# Side-chain swaps in a nanobody directed at a Streptomyces Nudix hydrolase

The target was a Nudix hydrolase domain-containing protein from Streptomyces.

Target sequence: MQELTLRVRVAAYVLRRRAGRPVELLVFDHDADLPPGTHVPAGGVAPGESLEEAVLREVAEECGLACVRVVRSVAEERTPHPIRHFPRHTTFFELAVAADADVPDAWDHRVTGAGRDNGMTFHCRFEPLPLAFSLADGQDAWLDRLEG

Starting nanobody sequence: QVQLQESGGGLVQAGGSLRLSCAASGRTSSIKAMGWYRQAPGKEREFVATISKFGGTNYADSVKGRFTISRDNAKNTVYLQMNSLKPEDTAVYYCAAITRPVVFIGSIDESDYDYWGQGTQVTVSS

In silico complex, binder last:
């Protein structure tokens, strides 16, 4: 008998702001059996970990970036997992790329950490806002709050 | 100006454990990442592990699963927990810090480190 435990999760809206250019959002695609489509960094919070620590850890594990800071929480939502249907509580954060960091427009990253995606290759990139496409798992739901 | 002080080195038998510490002082708010390097006699200094200001980690293949890098922000201290030690782990272990912008935790090169400690000897006997 499987116990349905609420998953506490974080998601990252990582923004790059460069003078004279649109604000850009960090997204990635992957080749594996994860939910299809384009995603933002996201994942579960570990025991004893704050939400801010978790979101920074997920960005580092999934995209390799060491140059982002948490700006604020943007939204909280409770939605079941789109495939497995267990309950989830997700906090969405705005993060900023450090102004002095010269991050490429696109790169491949081999995911690290303890999750199901460990060892997969994520195809990371910055996309201008507003996006011309939807994100997986309703992850684009709160993008309109970033323009406050 | 950042100063780094290693401690916790010593003599240990193969299979044993040690925990190294690196305490940072001075302009510690400027630190973007910290790491450990080691140099065995007659060999070039080699990468061991790195941890970013925000908690991302990277490890050399030779130490993955045996060594864990961690940080205590309140103490401005980074630790290296070394388990299942082997004679080939014998080396002087150096703590180092980066104060320049860092993009990818996995792309940090030895030349990116601005400040270095004096090193602590780890000796693993058979």
């Amino acid at each position: 008998m499987q116990e349905l435990t609420l998953r506490v999760r974080v998601a990252a809206y990582v923004l790059r702001r460069r003078a004279g250019r649109p604000v850009e959002l960090l997204v990635f695609d992957h080749d594996a059996d994860l939910p299809p489509g384009t995603h933002v960094p996201a994942g579960g919070v570990a025991p004893g970990e704050s939400l801010e620590e978790a979101v920074l850890r997920e960005v580092a594990e999934e995209c390799g970036l060491a140059c982002v800071r948490v700006v604020r929480s943007v939204a909280e939502e409770r939605t079941p997992h789109p495939i497995r249907h267990f309950p989830r509580h997700t906090t969405f954060f705005e993060l900023a790329v450090a102004a002095d960091a010269d991050v490429p427009d696109a790169w491949d990253h081999r995911v690290t950490g303890a999750g199901r995606d460990n060892g997969m290759t994520f195809h990371c990139r910055f996309e201008p806002l507003p996006l011309a496409f939807s994100l997986a798992d309703g992850q684009d739901a709160w993008l309109d709050r970033l323009e406050g | 100006q950042v100063q780094l002080q290693e401690s916790g080195g010593g003599l240990v038998q193969a299979g044993g454990s040690l925990r190294l510490s690196c305490a940072a002082s001075g302009r510690t708010s400027s630190i973007k990442a910290m790491g450990w390097y080691r140099q065995a006699p007659g060999k070039e200094r080699e990468f061991v592990a790195t941890i970013s200001k925000f908690g991302g980690t990277n490890y050399a293949d030779s130490v993955k699963g045996r060594f864990t890098i961690s940080r205590d922000n309140a103490k401005n201290t980074v630790y290296l927990q070394m388990n299942s030690l082997k004679p080939e782990d014998t080396a002087v272990y150096y703590c180092a810090a980066i104060t320049r912008p860092v993009v990818f935790i996995g792309s940090i090169d030895e030349s990116d480190y601005d400040y270095w400690g004096q090193g602590t000897q780890v000796t693993v006997s058979s």

All structures and binding outcomes described here came from computation rather than from experiment.

## Round 1. K32Q/F104V

The K32Q/F104V variant registered a fall in predicted affinity. In the starting binder, K32 of CDR1 formed a salt bridge with target D100, while F104 of CDR3 lay against target G64, L65, P104 and W107. Glutamine removed the charge and valine offered less nonpolar surface. Either could have mattered, but the variant could not be placed reliably on the target, and the starting design remained the current lead.

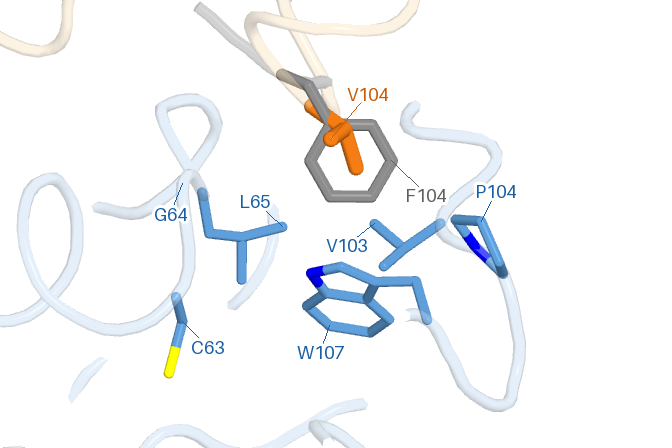
F104V is shown with the old side chain in gray, the new one in orange, and target C63, G64, L65, V103, P104 and W107 in blue. Each close-up shows one of several predicted models, with close polar atoms joined by dashes; the text counts only contacts that most of the models share.

## Round 2. K32A/V103P

Introducing K32A/V103P into the binder lowered its predicted affinity. Binder V103 had rested against target A101 and V103 and shared a main-chain hydrogen bond with target A66. Proline lacks an amide hydrogen and restricts the backbone, so it may have disrupted that pairing, while alanine could not maintain the salt bridge. No convincing complex emerged, and both swaps were dropped.

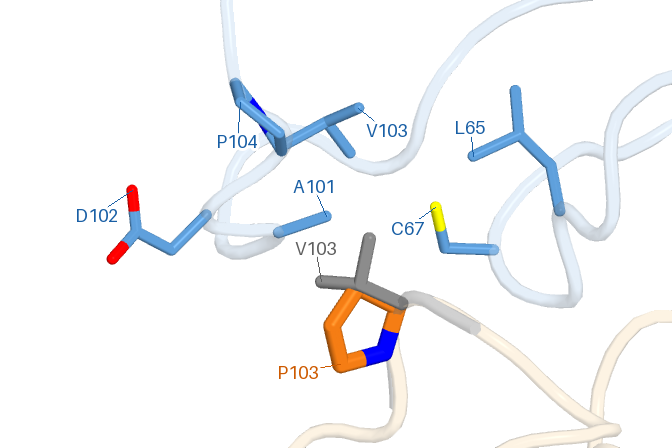
V103P is shown with target L65, C67 and A101 through P104.

## Round 3. S52Y/V103W

S52Y/V103W appeared to impair modelled binding. Binder S52, in CDR2, had sat against target A66, the residue with which binder V103 paired. Two large aromatic groups may have crowded this patch, although the variant's position was too uncertain to establish a clash. The starting design was retained.

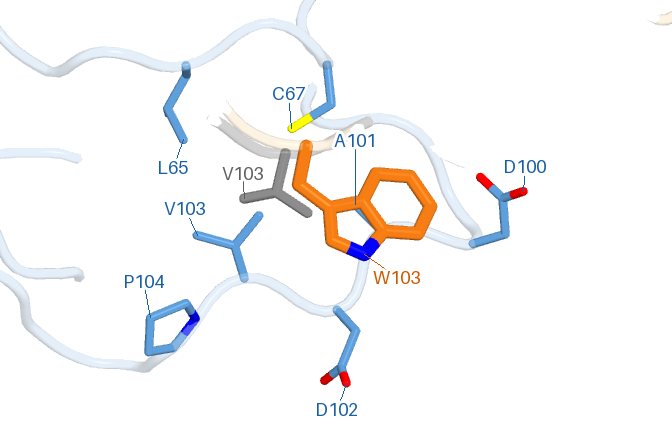
V103W is shown with target L65, C67 and D100 through P104.

## Round 4. K32S/I105L

Set against the current lead, the K32S/I105L variant was predicted to bind more tightly. Binder S32 gave up the salt bridge and made no consistent contact, so that ion pair was dispensable here. In CDR3, L105 kept the main-chain hydrogen bond to target G64 and also reached target A66, perhaps because leucine branches farther from the backbone than isoleucine.

Elsewhere, binder F54 exchanged contact with target L56 for A98, and binder P101 lost contact with target D100. The gain could not be assigned to either swap alone, and both were carried forward.

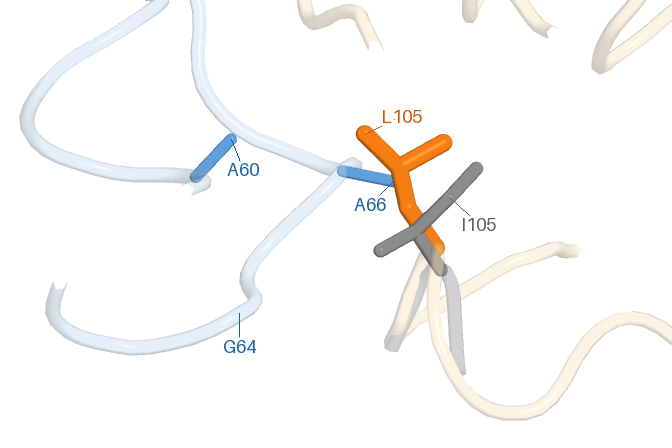
I105L is shown with target A60, G64 and A66.

## Round 5. G55A/F104R

For G55A/F104R, predicted affinity went sharply down. Binder G55, in CDR2, had only grazed target L56, whereas F104 occupied the largely nonpolar patch around target L65, P104 and W107. Burying a charged arginine there would probably be costly, though losing glycine could also have strained CDR2. The variant had no dependable binding geometry and was set aside.

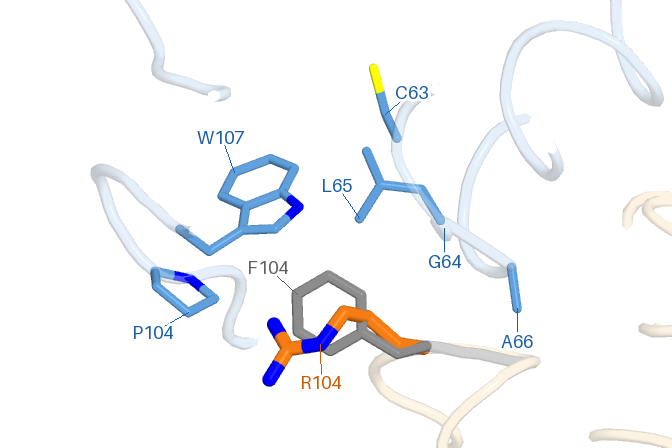
F104R is overlaid on the earlier design's pose, with target C63 through A66, P104 and W107.

## Round 6. S52I/V102L

Introducing S52I/V102L greatly lowered the binder's computed affinity. In the current lead, S52 touched target A66 and hydrogen-bonded to its backbone, while V102 of CDR3 brushed target A66 and C67. Isoleucine removed the hydroxyl, and both swaps added bulk near the same alanine. Without a trustworthy complex, these effects could not be separated, and neither swap was kept.

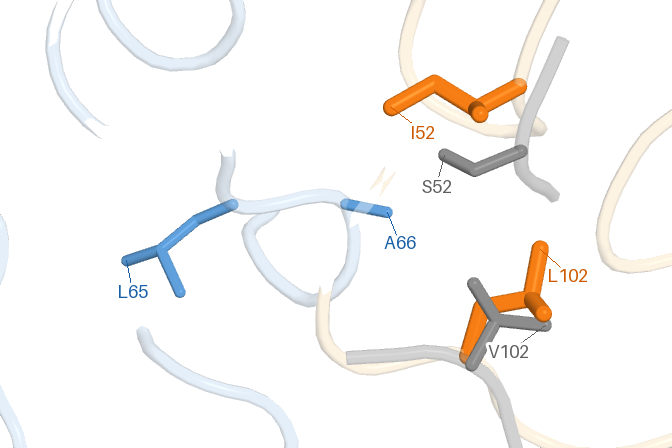
S52I/V102L is shown with target L65 and A66.

## Round 7. V103P/L105I

V103P/L105I appeared to impair predicted binding severely. Binder V103 and L105 had made the main-chain hydrogen bonds to target A66 and G64, respectively, and the variant found no well-defined placement. Proline was the likelier cause, since isoleucine had supported the G64 bond in the starting design. The current lead stood.

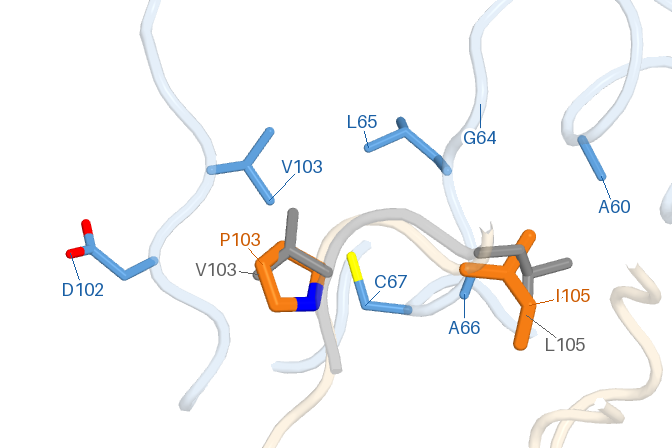
V103P/L105I is shown with target A60, G64 through C67, D102 and V103.

## Round 8. F54M/F104M

Compared with the current lead, the F54M/F104M variant was expected to bind far more weakly. Binder F54, in CDR2, had covered target C67, V68, R69 and A98, while F104 met the patch around target W107. Methionine is hydrophobic but flexible, and replacing both rigid rings may have loosened the fit at two sites. The resulting complex was uncertain, and the pair was discarded.

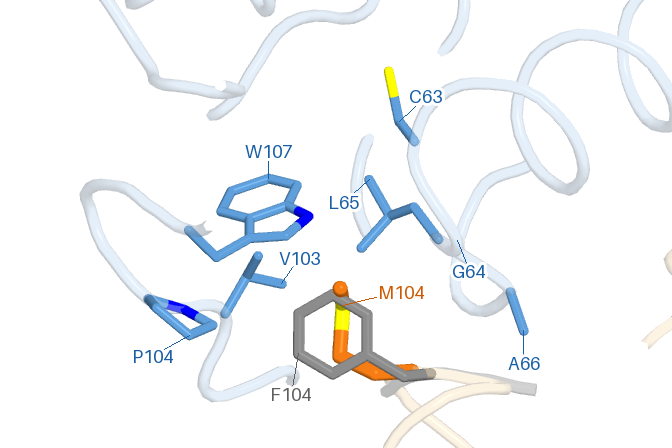
F104M is shown with target C63 through A66, V103, P104 and W107.

## Round 9. V102Y/L105Q

V102Y/L105Q registered a steep fall in predicted affinity. Binder V102 had made only glancing contact with target A66 and C67, but that did not guarantee room for tyrosine. Glutamine meanwhile put a polar amide where binder L105 had met the methyl-bearing target A66. Both were plausible liabilities, though no reliable arrangement was obtained, and the current lead was unchanged.

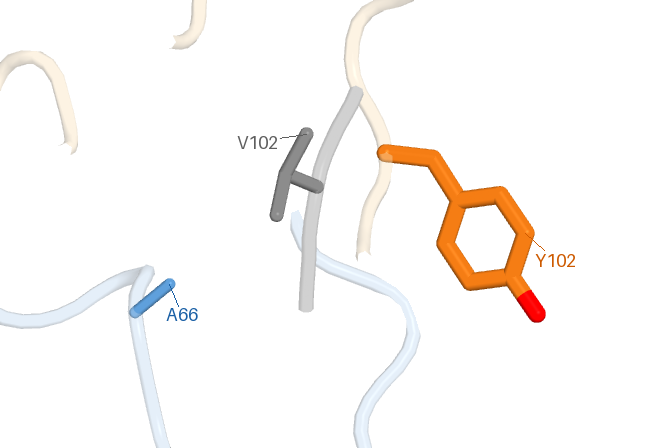
V102Y is overlaid on the earlier design's pose, with target A66.

## Round 10. S52N/V103I

Introducing S52N/V103I reduced the binder's predicted affinity. Binder S52 and V103 had both hydrogen-bonded to the backbone of target A66, with the valine also touching target V103. Each swap preserved the general chemistry while adding size, which hinted at limited space. The variant's contacts could not be established, and it was not pursued.

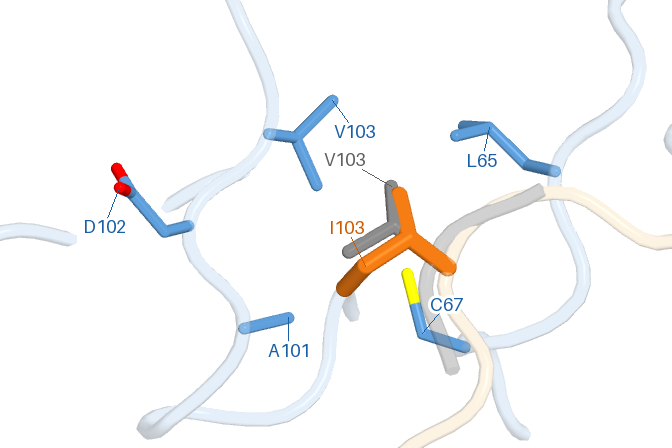
V103I is shown with target L65, C67, A101, D102 and V103.

## Round 11. S52L

S52L alone appeared to weaken modelled binding. A leucine side chain could not reproduce the serine's hydrogen bond to the backbone of target A66, and no credible placement was found. In this sequence context, added nonpolar surface apparently did not compensate, so serine was retained.

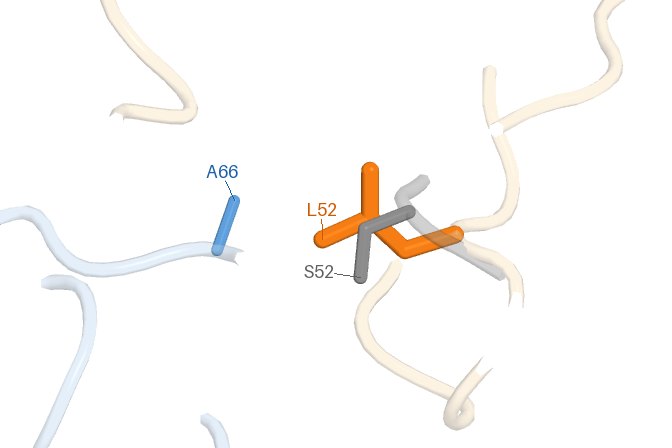
S52L is shown with target A66.

## Round 12. V103P

Relative to the current lead, the V103P variant was predicted to bind more weakly. Its position on the target was unresolved, but the single swap showed that proline was unfavorable by itself. This supported the inference that binder position 103 needed an ordinary backbone to pair with target A66. Valine stayed.

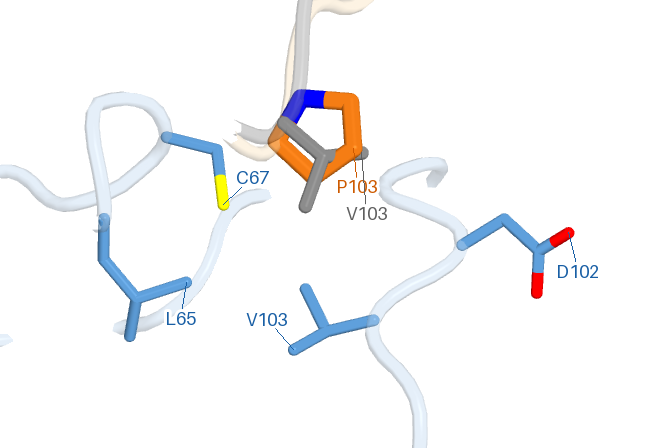
V103P is shown with target L65, C67, D102 and V103.

## Round 13. F104D/L105F

With F104D/L105F, computed affinity dropped steeply. Aspartate brought a short, charged side chain to the site where binder F104 had met target L65, P104 and W107, probably at a desolvation cost. The ring at binder position 105 may also have crowded target G64 and A66. No secure binding mode emerged, and both swaps were rejected.

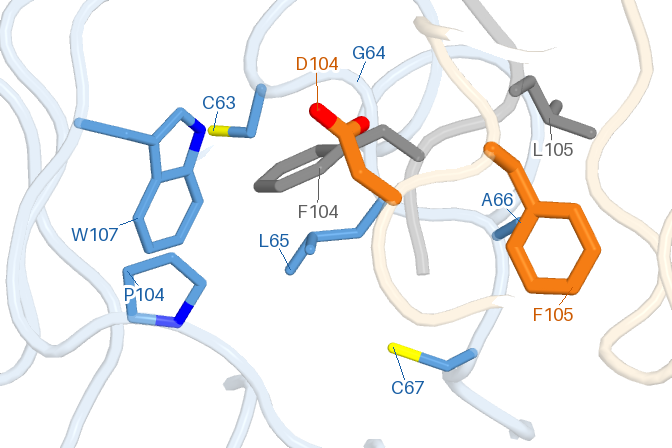
F104D/L105F is overlaid on the earlier design's pose, with target C63 through C67, P104 and W107.

## Round 14. S52L/L105G

Introducing S52L/L105G lowered predicted affinity by a wide margin. Binder S52 and L105 had both contacted target A66, and the swaps removed the hydroxyl of one and the whole side chain of the other. Glycine may additionally have loosened the backbone that paired with target G64. The variant could not be positioned with confidence, and the current lead held.

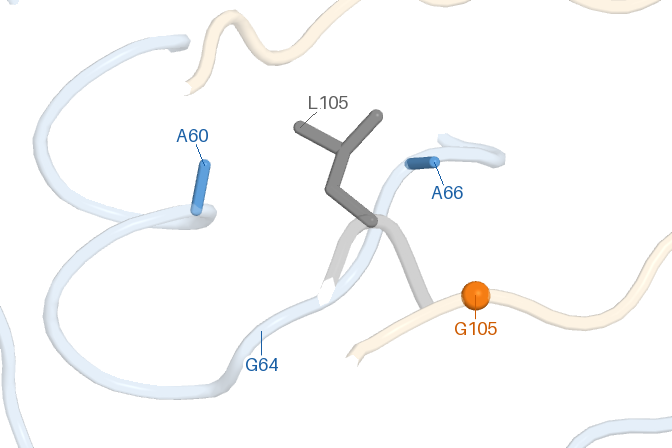
L105G is overlaid on the earlier design's pose, with target A60, G64 and A66.

## Round 15. F104L/L105I

F104L/L105I appeared to improve modelled binding. Binder L104 retained contact with target L65, P104 and W107 but no longer lay against G64. Binder I105 kept its main-chain bond to target G64 and shifted its packing from A66 to that glycine. The two aliphatic residues may have shared this surface more comfortably, although neither could be credited alone.

CDR2 contacts also changed. Binder S52 lost its hydrogen bond and close packing with target A66, while F54 gained target L56 and A66 and lost C67. Binder framework K64 came near target R110, a potentially repulsive pairing. This variant became the current lead.

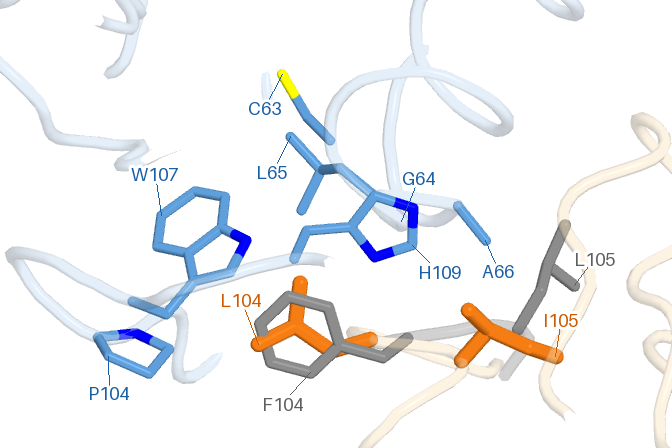
F104L/L105I is shown with target C63 through A66, P104, W107 and H109.

## Round 16. I105S

Against the current lead, the I105S variant was expected to bind much more weakly. Serine could in principle make the same main-chain bond to target G64, yet no reliable complex formed. The larger nonpolar side chain therefore seemed important, perhaps by covering G64 and shielding that bond from water. Isoleucine was kept.

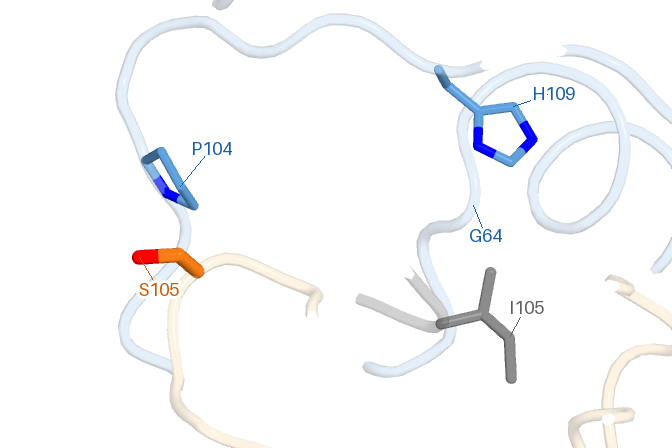
I105S is overlaid on the earlier design's pose, with target G64, P104 and H109.

## Round 17. S52L

S52L registered a rise in predicted affinity. Binder S52 had by now only skimmed target A60 and A66, whereas L52 settled against A66, which binder F54 ceased to contact. Unlike in round 11, the serine had no hydrogen bond to the target to lose, which may explain the opposite result. The swap was carried forward.

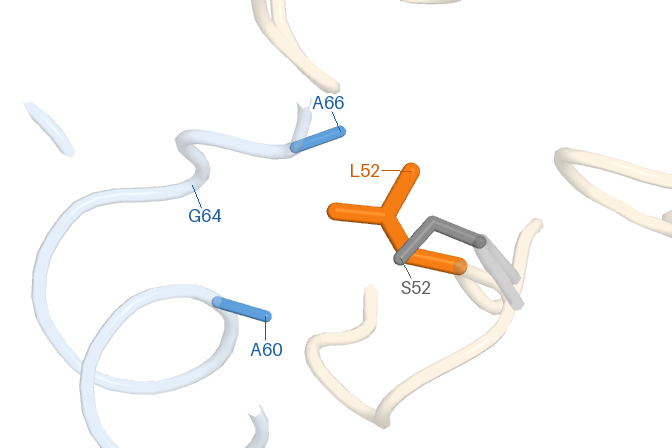
S52L is shown with target A60, G64 and A66.

## Round 18. L104F

Introducing L104F greatly lowered the binder's predicted affinity. Binder L104 had fitted against target L65, P104 and W107, and the variant had no clear placement. Phenylalanine had contacted those same residues earlier, so the local contacts did not explain the loss. The ring may have favored an arrangement incompatible with binder L52, since every variant combining F104 with an enlarged residue 52 had fared worse. Leucine was retained.

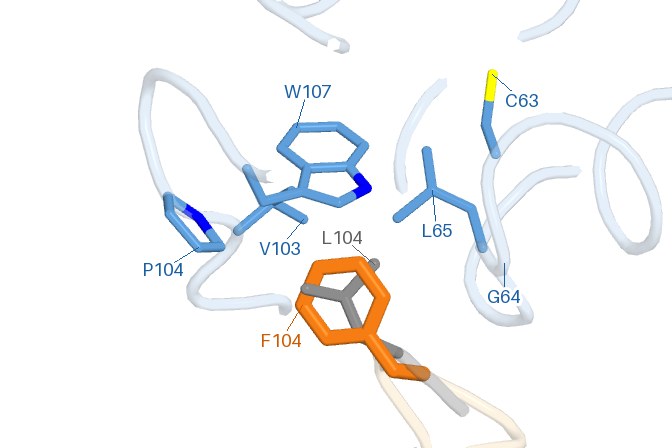
L104F is shown with target C63, G64, L65, V103, P104 and W107.

## The best design and what the predictions favored

The round 17 design was the best overall, differing from the start by K32S/S52L/F104L. It ranked far above the start in predicted binding, with moderate confidence in its interface.

Final sequence: QVQLQESGGGLVQAGGSLRLSCAASGRTSSISAMGWYRQAPGKEREFVATILKFGGTNYADSVKGRFTISRDNAKNTVYLQMNSLKPEDTAVYYCAAITRPVVLIGSIDESDYDYWGQGTQVTVSS

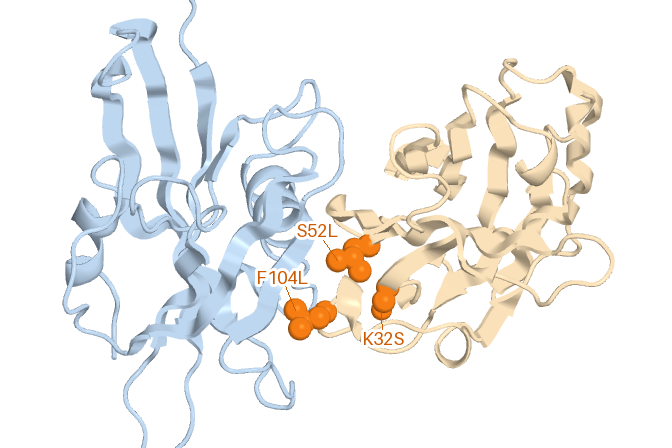
The final complex is shown with the target in pale blue, the binder in pale orange, and side chains that differ from the start as orange spheres.

The predictions favored a CDR3 whose backbone paired with target A66 and G64 through binder positions 103 and 105. They preferred valine at 103, isoleucine or leucine at 105, and a hydrophobic residue at 104 against target L65, P104 and W107, best as L104 alongside I105. Binder V102 added a compact contact with target A66.

In CDR2, the favored design placed aromatic F54 against target L56 and L52 against target A66, though leucine at 52 helped only with L104/I105 in place. Binder T57 hydrogen-bonded to target T112, and binder Y59 leaned against it. The salt bridge from binder position 32 was not required, and relieving the like-charge approach of binder K64 to target R110 went untested.

The predictions disfavored proline at binder position 103, serine at 105, and F104 combined with L52. Charge at 104 and extra bulk at 102 or 103 also fared poorly, although these were tried only in paired swaps.